Side-chain swaps in a minibinder against a bacterial DUF3850 domain-containing protein

The target was a DUF3850 domain-containing protein from bacteria.

Target sequence: MPYLTNKEVQIISFLIKDGIKAFDFRGGFSDCWFTEKESNELANKIEKLSDVILERDRDEFWYENEDNDRIHHLKILPEYFEAVVSGNKCFEIRKNDRGYKVGDILRLNEYEDGKYTGNFHVAEITYITDYAQQDGYVVLGIK

Starting binder sequence: GMSRRELEEEISQVVDIIAEEAGFSERTTEELRRAVERVMEHLSPKELEMLLFLLSKLYDKLKRRQ

Co-folded model of the target and the binder:
Amino acid sequence: MPYLTNKEVQIISFLIKDGIKAFDFRGGFSDCWFTEKESNELANKIEKLSDVILERDRDEFWYENEDNDRIHHLKILPEYFEAVVSGNKCFEIRKNDRGYKVGDILRLNEYEDGKYTGNFHVAEITYITDYAQQDGYVVLGIK
Amino acid sequence: GMSRRELEEEISQVVDIIAEEAGFSERTTEELRRAVERVMEHLSPKELEMLLFLLSKLYDKLKRRQ
């Protein structure tokens, strides 16, 4: 019996939440047949499906693809966000506090003055090196 | 409107397009597709319409970056 893994549900939840944040609700509320509150309720409902499924059948679902389905949430300042989104910056230099692997997904969340702006960018890690880096730091090649 | 089956088919198509545009690996795309199908079993028709709309907006944002 196939069950959703926690990674699978988290990916769906991120896509929905990213879609909500990508949707400009300024003035757009009049063009939308559902509210921002209803959108957040949908995202929360989907997140809860993961918790229920995993808790119920945890021991039977030990097979997971840990190496290729990881999603990392990272903060990024507006200047660097624009550079990545434009395609001028195809890398990120980060402390490797999460064990990044080629194939992992980065969700780069624009963050300014202690708050998320609501803009984000999704990228895949294509290359990793620590050459010439300070201890504990890696260069992540991204596309 | 769209029937439930039509909504589910459109959602699946948008998911495939999003995965391709975002550069997701084939394995990640397959897992996402399976997850979306399982999630849709638990959603009302209104919730399916909301899901399609929000995923379409995500696709539009991803397309604009190119």
């Amino acid at each position: 019996m196939p069950y959703l893994t926690n990674k699978e549900v988290q990916i769906i939840s991120f896509l929905i939440k990213d879609g909500i944040k990508a949707f400009d609700f300024r003035g757009g509320f009049s063009d939308c047949w559902f509210t921002e509150k209803e959108s957040n309720e949908l995202a929360n409902k989907i997140e809860k499906l993961s918790d229920v499924i995993l808790e119920r059948d945890r021991d039977e679902f030990w097979y997971e693809n840990e190496d290729n389905d990881r999603i990392h949430h990272l903060k990024i300042l507006p200047e660097y966000f624009e550079a990545v989104v434009s395609g001028n910056k195809c890398f990120e230099i980060r402390k490797n506090d999460r064990g990044y692997k080629v194939g992992d997904i980065l969700r780069l969340n624009e963050y300014e003055d202690g708050k998320y702006t609501g803009n984000f960018h999704v990228a895949e890690i294509t290359y990793i090196t620590d050459y010439a880096q300070q201890d504990g730091y890696v260069v992540l090649g991204i596309k | 409107g769209m029937s439930r089956r039509e909504l589910e088919e459109e959602i699946s198509q948008v998911v495939d397009i999003i995965a391709e545009e975002a550069g997701f690996s084939e394995r990640t795309t397959e897992e996402l597709r399976r997850a979306v199908e399982r999630v849709m079993e638990h959603l009302s028709p209104k919730e399916l319409e909301m899901l399609l709309f929000l995923l379409s907006k995500l696709y539009d944002k991803l397309k604009r970056r190119q």

All structures and effects described here came from computation, and none was measured in an experiment.

The first variant, E47W+M50Q, was predicted to impair binding relative to the starting design. Both swaps lay in helix 3 of the binder, where they replaced an acid with a bulky aromatic ring and a hydrophobic side chain with a polar amide. Neither design could be placed reliably on the target, so contacts could not explain the difference. The starting design remained the parent, the best design so far and the basis for the next variant.

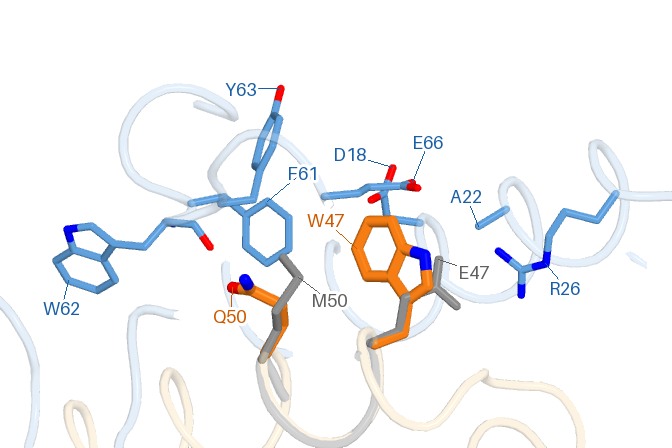
E47W+M50Q, with the old binder overlaid on the new pose, showing old side chains in gray, new ones in orange and target residues, including D18, R26 and W62, in blue. The close-ups each come from a single predicted structure, whose polar contacts are dashed; only those that persist from model to model count as bonds in the text.

R27A, in helix 2, was predicted to leave binding about the same. Removing this long, positively charged side chain left the binder's position on the target as uncertain as before, and the swap was not kept.

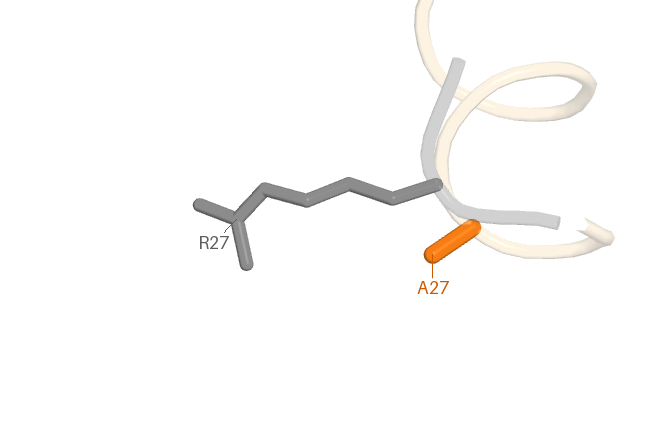
R27A, with the old binder overlaid on the new pose and no target residue near enough to draw.

The double swap I18A+K57A was predicted to be harmless but of no benefit. It trimmed a hydrophobic side chain in helix 1 and a lysine in helix 3. Without a well-defined binding mode on either side of the comparison, the result said little about what these positions might do in an ordered interface. The parent was retained.

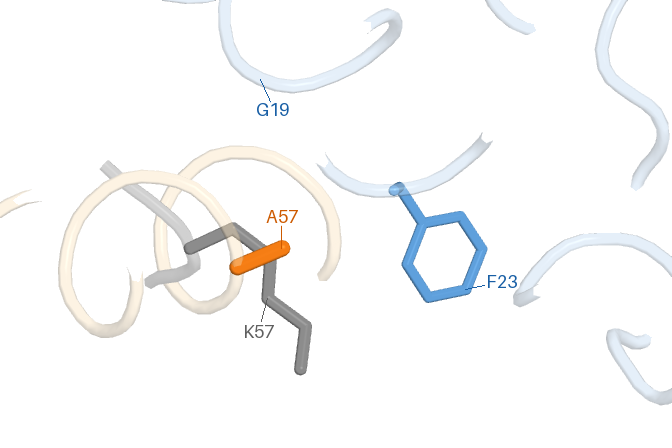
K57A, shown with target residues G19 and F23.

The L43Y variant was expected to be a weaker binder. It put a larger, partly polar ring in the loop between helices 2 and 3. The modelled complex was still too uncertain to reveal a cause, and the leucine stayed.

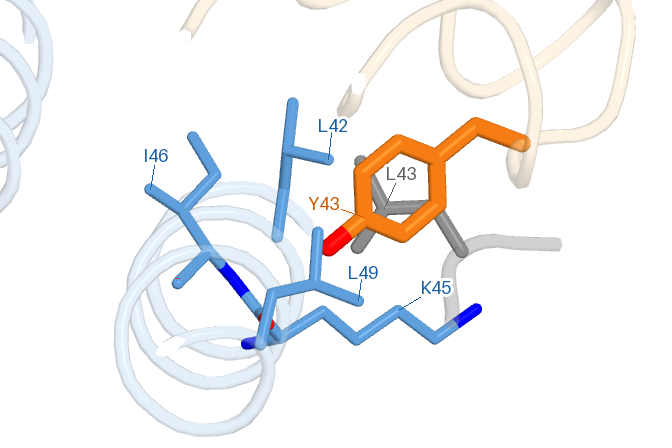
L43Y, shown with target residues L42, K45, I46 and L49.

A22K, at the end of helix 1, was predicted to improve binding greatly. The binder now took up a well-defined position, in which its K22 lay against target L15 and V122 and donated a hydrogen bond to the backbone of target V122. Lysine has a long hydrocarbon stem that can cover nonpolar side chains and an amino tip that can reach a backbone carbonyl, whereas alanine is too short for either role. This combination probably helped to settle the binder in one place. The variant became the parent.

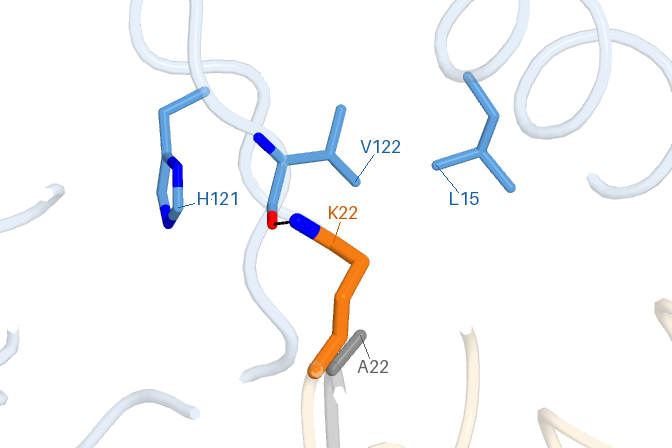
A22K, shown with target residues L15, H121 and V122.

Replacing that lysine with glycine, K22G, was predicted to destabilize the complex. The contacts with target L15 and V122 disappeared, hydrogen bond included, and the binder shifted. Binder I18 left target L15, and binder R38 lost its packing against target I53 and its salt bridge to target D57. New contacts from binder L32 to target L15 and from binder L43 to target L42 did not make up the difference. The result supported the idea that a long side chain at position 22 helped to hold the binder in register, and K22 was kept.

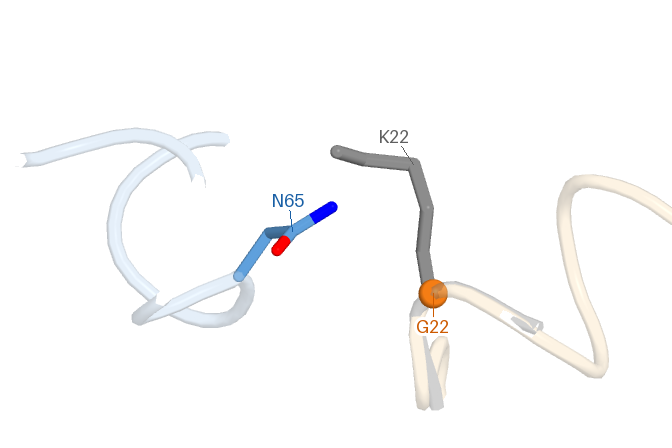
K22G, with the old binder overlaid on the new pose and target residue N65 drawn.

K22E+E47N was predicted to be very harmful. In the parent, binder K22 engaged target L15 and V122, while binder E47, in helix 3, rested against target L42 and K45 and formed a salt bridge with the latter. The variant no longer had a dependable binding mode. A charged glutamate cannot donate the hydrogen bond that lysine did, and asparagine has no charge to pair with target K45. Either loss might have mattered, but their shares could not be separated, and both swaps were discarded.

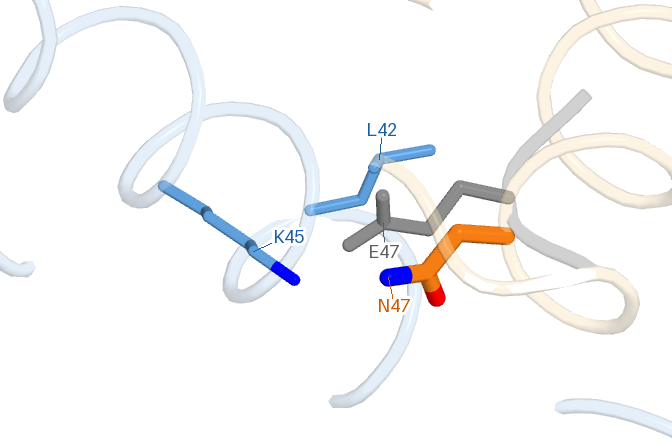
E47N, shown with target residues L42 and K45.

Weaker binding was predicted for H42V+F53P. Binder H42, at the end of helix 2, had touched target L49 and made a backbone hydrogen bond to target K45, but valine only grazed those residues. Binder F53, in helix 3, had lain against target F23, C32, W33 and F34, of which proline reached only F34. Elsewhere, binder R38 traded target I53 and D57 for target Y3, binder K22 lost target L15, and binder F24 gained target V122. Proline tends to disrupt a helix, so the damage may have come from the backbone as well as from lost contacts. Neither swap was carried forward.

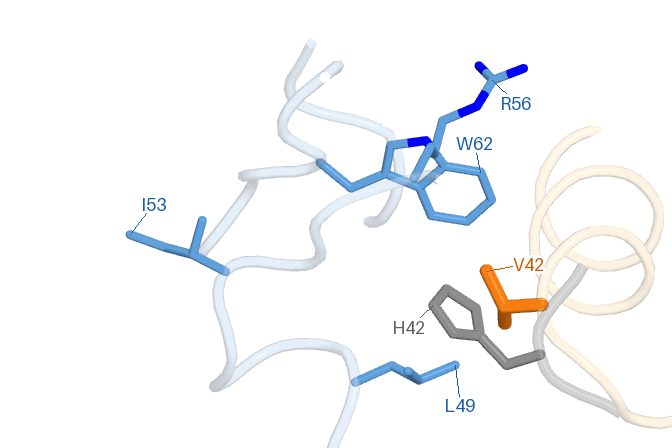
H42V, shown with target residues L49, I53, R56 and W62.

M50L, in helix 3, was predicted to impair binding severely. Binder M50 had fitted among target F34, E38 and L42, and with leucine in its place the binder could no longer be positioned with confidence. The two side chains are similar in size and both hydrophobic, which pointed to shape as the likely cause. Methionine is unbranched and flexible, and it may have threaded into a space that the forked end of leucine could not enter. M50 was retained.

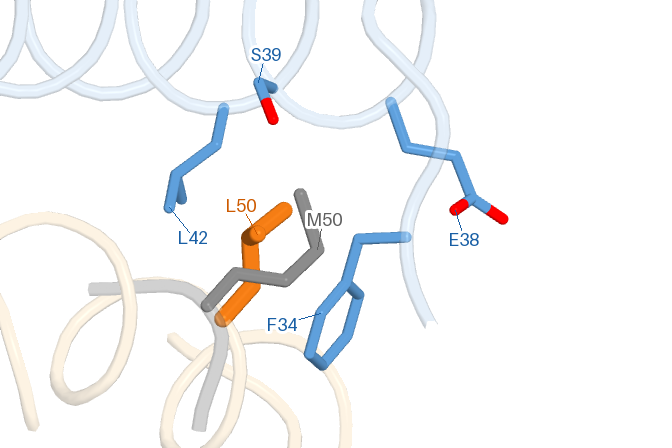
M50L, shown with target residues F34, E38, S39 and L42.

The neighboring charge reversal, E49K, was predicted to stabilize the complex. Both the old and the new side chain lay against target W33, and binder L43 gained a contact with target L42. The electron-rich face of a tryptophan ring generally suits a cation better than a carboxylate, and the target also carried an acid, E38, in this region. Either could have favored lysine, although the contacts showed no new interaction at position 49 itself. E49K joined A22K in the parent.

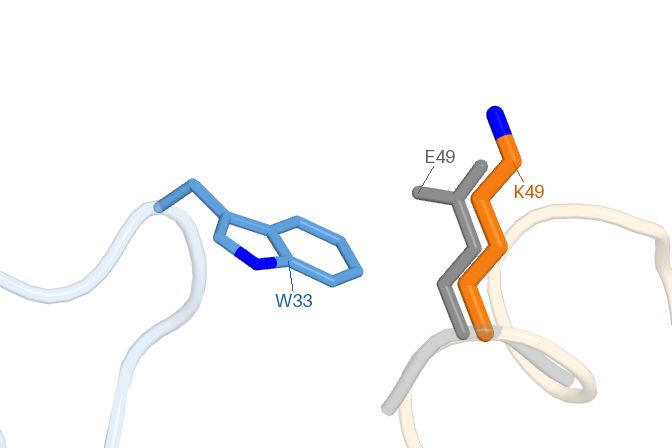
E49K, shown with target residue W33.

The G1S+D60K variant was expected to be a weaker binder than this new parent. Neither the binder's N-terminal residue nor its position 60, in helix 3, held a persistent contact with the target before or after the swaps. The only new feature was that binder R38 came close to the similarly charged target R56, so the contacts gave no clear explanation. The pair was dropped.

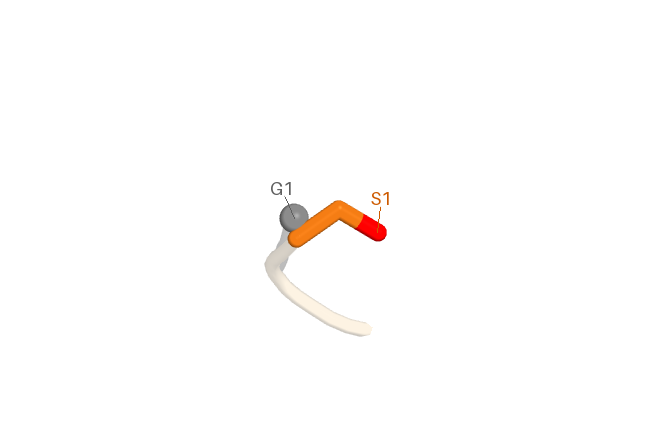
G1S, with no target residue near enough to draw.

K46F+L51S, both in helix 3, was predicted to be helpful. Binder K46 had touched target W33 and formed a salt bridge with target E38. Phenylalanine gave up the salt bridge but spread over target W33, F34 and E38. Binder L51 had packed against target I16, whereas serine merely brushed target I16 and L42, and binder L55 took up contact with I16 instead. Binder F53 gained contact with target W33 and lost target C32, binder L54 lost target S39, and binder R38 approached target R56. An added ring on the target's aromatic patch was a plausible source of the gain, but neither swap was tested alone. Both entered the parent.

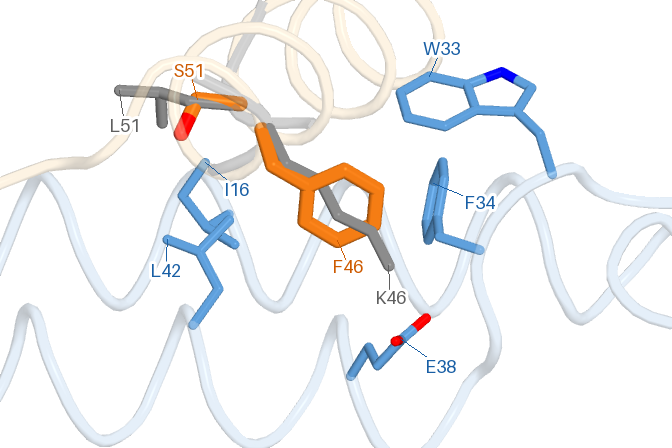
K46F+L51S, shown with target residues I16, W33, F34, E38 and L42.

Binding was predicted to improve with E31D+K57A. In helix 2, binder E31 had lain against target E8, placing like charges together. Aspartate kept both the contact and the charge mismatch. In helix 3, binder K57 had touched target F23, while alanine touched both A22 and F23 of the target. Binder L54 also gained target G19 and F23, although binder F46 lost target F34 and binder F53 lost target F23. The small alanine may have let helix 3 sit closer to the target helix, but a contribution from E31D could not be excluded. K57A had earlier brought no gain alongside I18A, in a binder that lacked a defined position. This time it was carried forward, together with E31D.

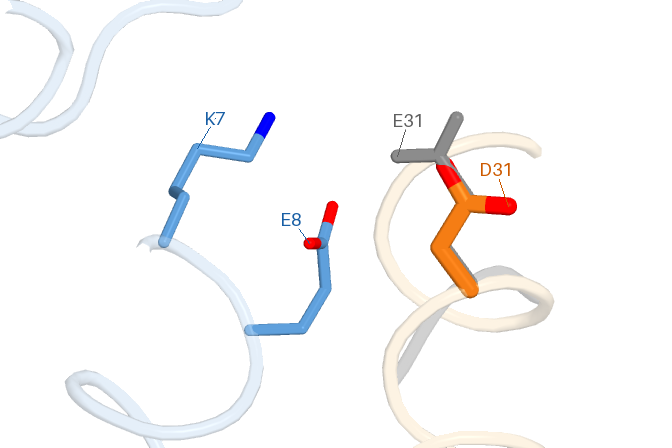
E31D, shown with target residues K7 and E8.

G1S+R65Q was predicted to have little effect on binding. The binder's first residue remained free of lasting contacts, and near the end of helix 3 both arginine and glutamine only skimmed target V85. The two ends of the binder appeared to lie outside the working interface, and the parent was left as it was.

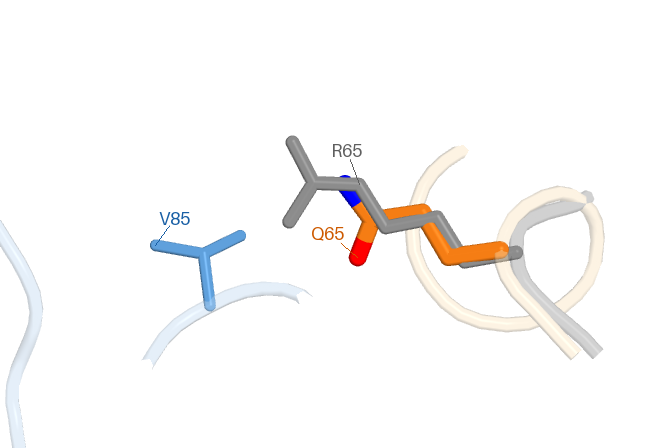
R65Q, shown with target residue V85.

F53A was predicted to be harmless. The binder's phenylalanine had covered target W33 and F34, and alanine kept only F34. At the same time binder F46 regained its contact with target F34, which may have offset the missing ring. A large side chain was thus dispensable at position 53 in this parent. The earlier result with H42V+F53P might have reflected the proline, the loss of H42, or a greater need for F53 before F46 was present. The alanine offered no advantage and was not adopted.

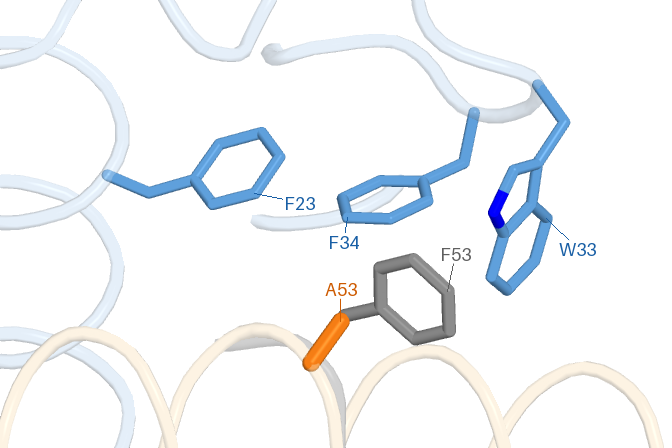
F53A, shown with target residues F23, W33 and F34.

F24T+E41I was predicted to destabilize the complex. Binder F24, in the loop after helix 1, had rested on target E124, and binder E41, in helix 2, had formed a salt bridge with target R56. Neither replacement kept a stable contact. The binder moved, and although its L43 gained target I46, its S25 and T28 lost their hydrogen bonds to target E124. The phenylalanine may have braced the loop so that these donors could gather around the target carboxylate, though this variant alone could not apportion the loss between the swaps. Both were rejected.

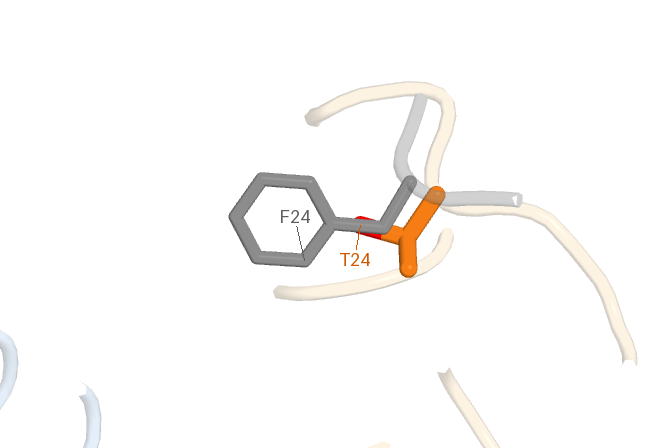
F24T, with the old binder overlaid on the new pose and no target residue near enough to draw.

The G23Q+K61L variant was expected to bind about as well as the parent. At binder loop position 23, glycine and glutamine alike made only glancing contact with target K143. In helix 3, leucine preserved the contact of binder K61 with target A22 but not its salt bridge to target D18. Binder F24 also ceased to pack against target E124. Neither that packing nor the salt bridge therefore seemed essential, and the swaps were not kept.

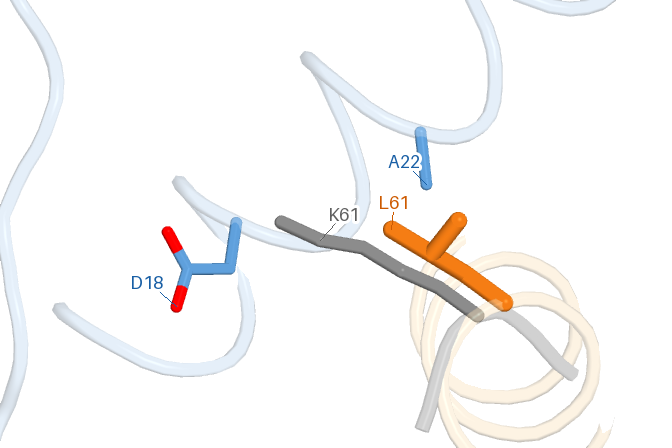
K61L, shown with target residues D18 and A22.

G1S on its own was predicted to be neutral. Neither residue engaged the target steadily, and a contact between binder L32 and target I12 lapsed without evident cost. This suggested that D60K had been the harmful part of G1S+D60K, although that pair was tested on an earlier parent. The glycine was retained.

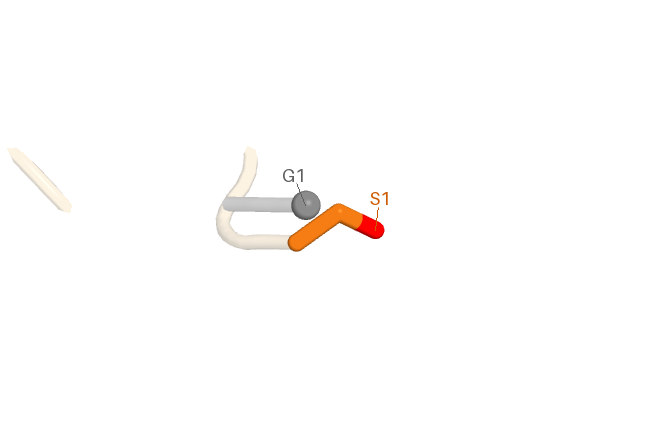
G1S, with no target residue within drawing range.

The charge reversal E41R was predicted neither to improve nor to impair binding. It removed the salt bridge from binder E41 to target R56, and the arginine found no lasting partner. Binder R38 was also no longer close to target R56, so relief of that repulsion may have balanced the loss, or the salt bridge may simply have been worth little. This made F24T the likelier cause of the loss with F24T+E41I, though isoleucine at position 41 was never tested alone. The parent was unchanged.

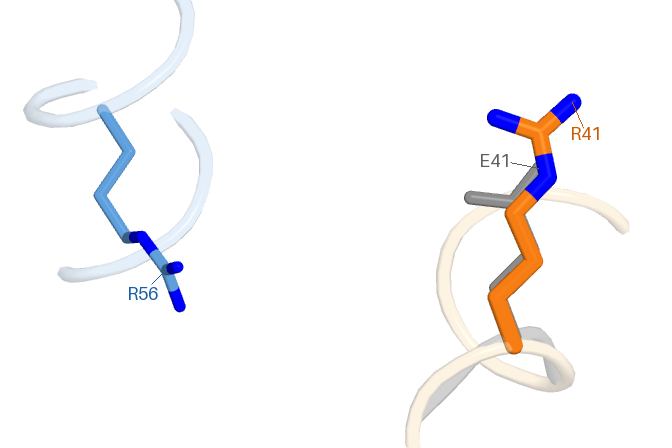
E41R, shown with target residue R56.

The best design overall was A22K+E31D+K46F+E49K+L51S+K57A. It was expected to be a much stronger binder than the starting design, and its interface was modelled with confidence.

Final binder sequence: GMSRRELEEEISQVVDIIAEEKGFSERTTEDLRRAVERVMEHLSPFELKMSLFLLSALYDKLKRRQ

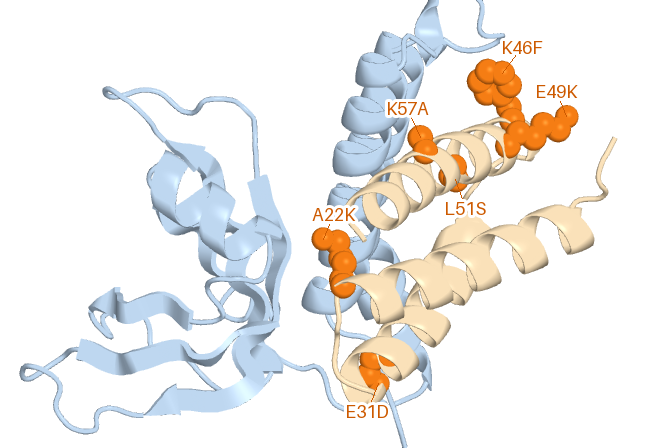
The whole final complex, with the target in pale blue, the binder in pale orange and the side chains that differ from the start as orange spheres.

Taken together, the predictions favored a binder that covered the target's nonpolar helical surface with helices 2 and 3. In the final model, binder L32, V36 and V39 gathered around target I12, binder L54 lay over target G19, I20, F23 and F34, and binder I18, L55 and L58 met target L15. Most of these positions were never varied. The clearest preferences were for lysine at binder position 22, which still lay on target L15 although its hydrogen bond was absent from the final model, and for flexible methionine at position 50, among target W33, F34, E38 and L42. Lysine was also preferred to glutamate at binder position 49, beside target W33. An aromatic ring at position 46 and a small residue at position 57 were favored only as parts of pairs, with L51S and E31D respectively.

Around this core, the favored design kept hydrogen bonds from binder S25 and T28 to target E124, polar links from binder H42 and E47 to target K45, and a salt bridge from binder D60 to target R26. The predictions tolerated changes at the binder's termini, loss of its F53 ring and loss of the salt bridges made by its E41 or K61. They argued against glycine at position 22, leucine at position 50 and, in the poorly defined starting complex, tyrosine at position 43. On the less direct evidence of paired swaps, they also disfavored reversing the charge of binder K22 or D60, neutralizing E47, replacing H42, placing proline within helix 3, and disturbing the loop that held target E124.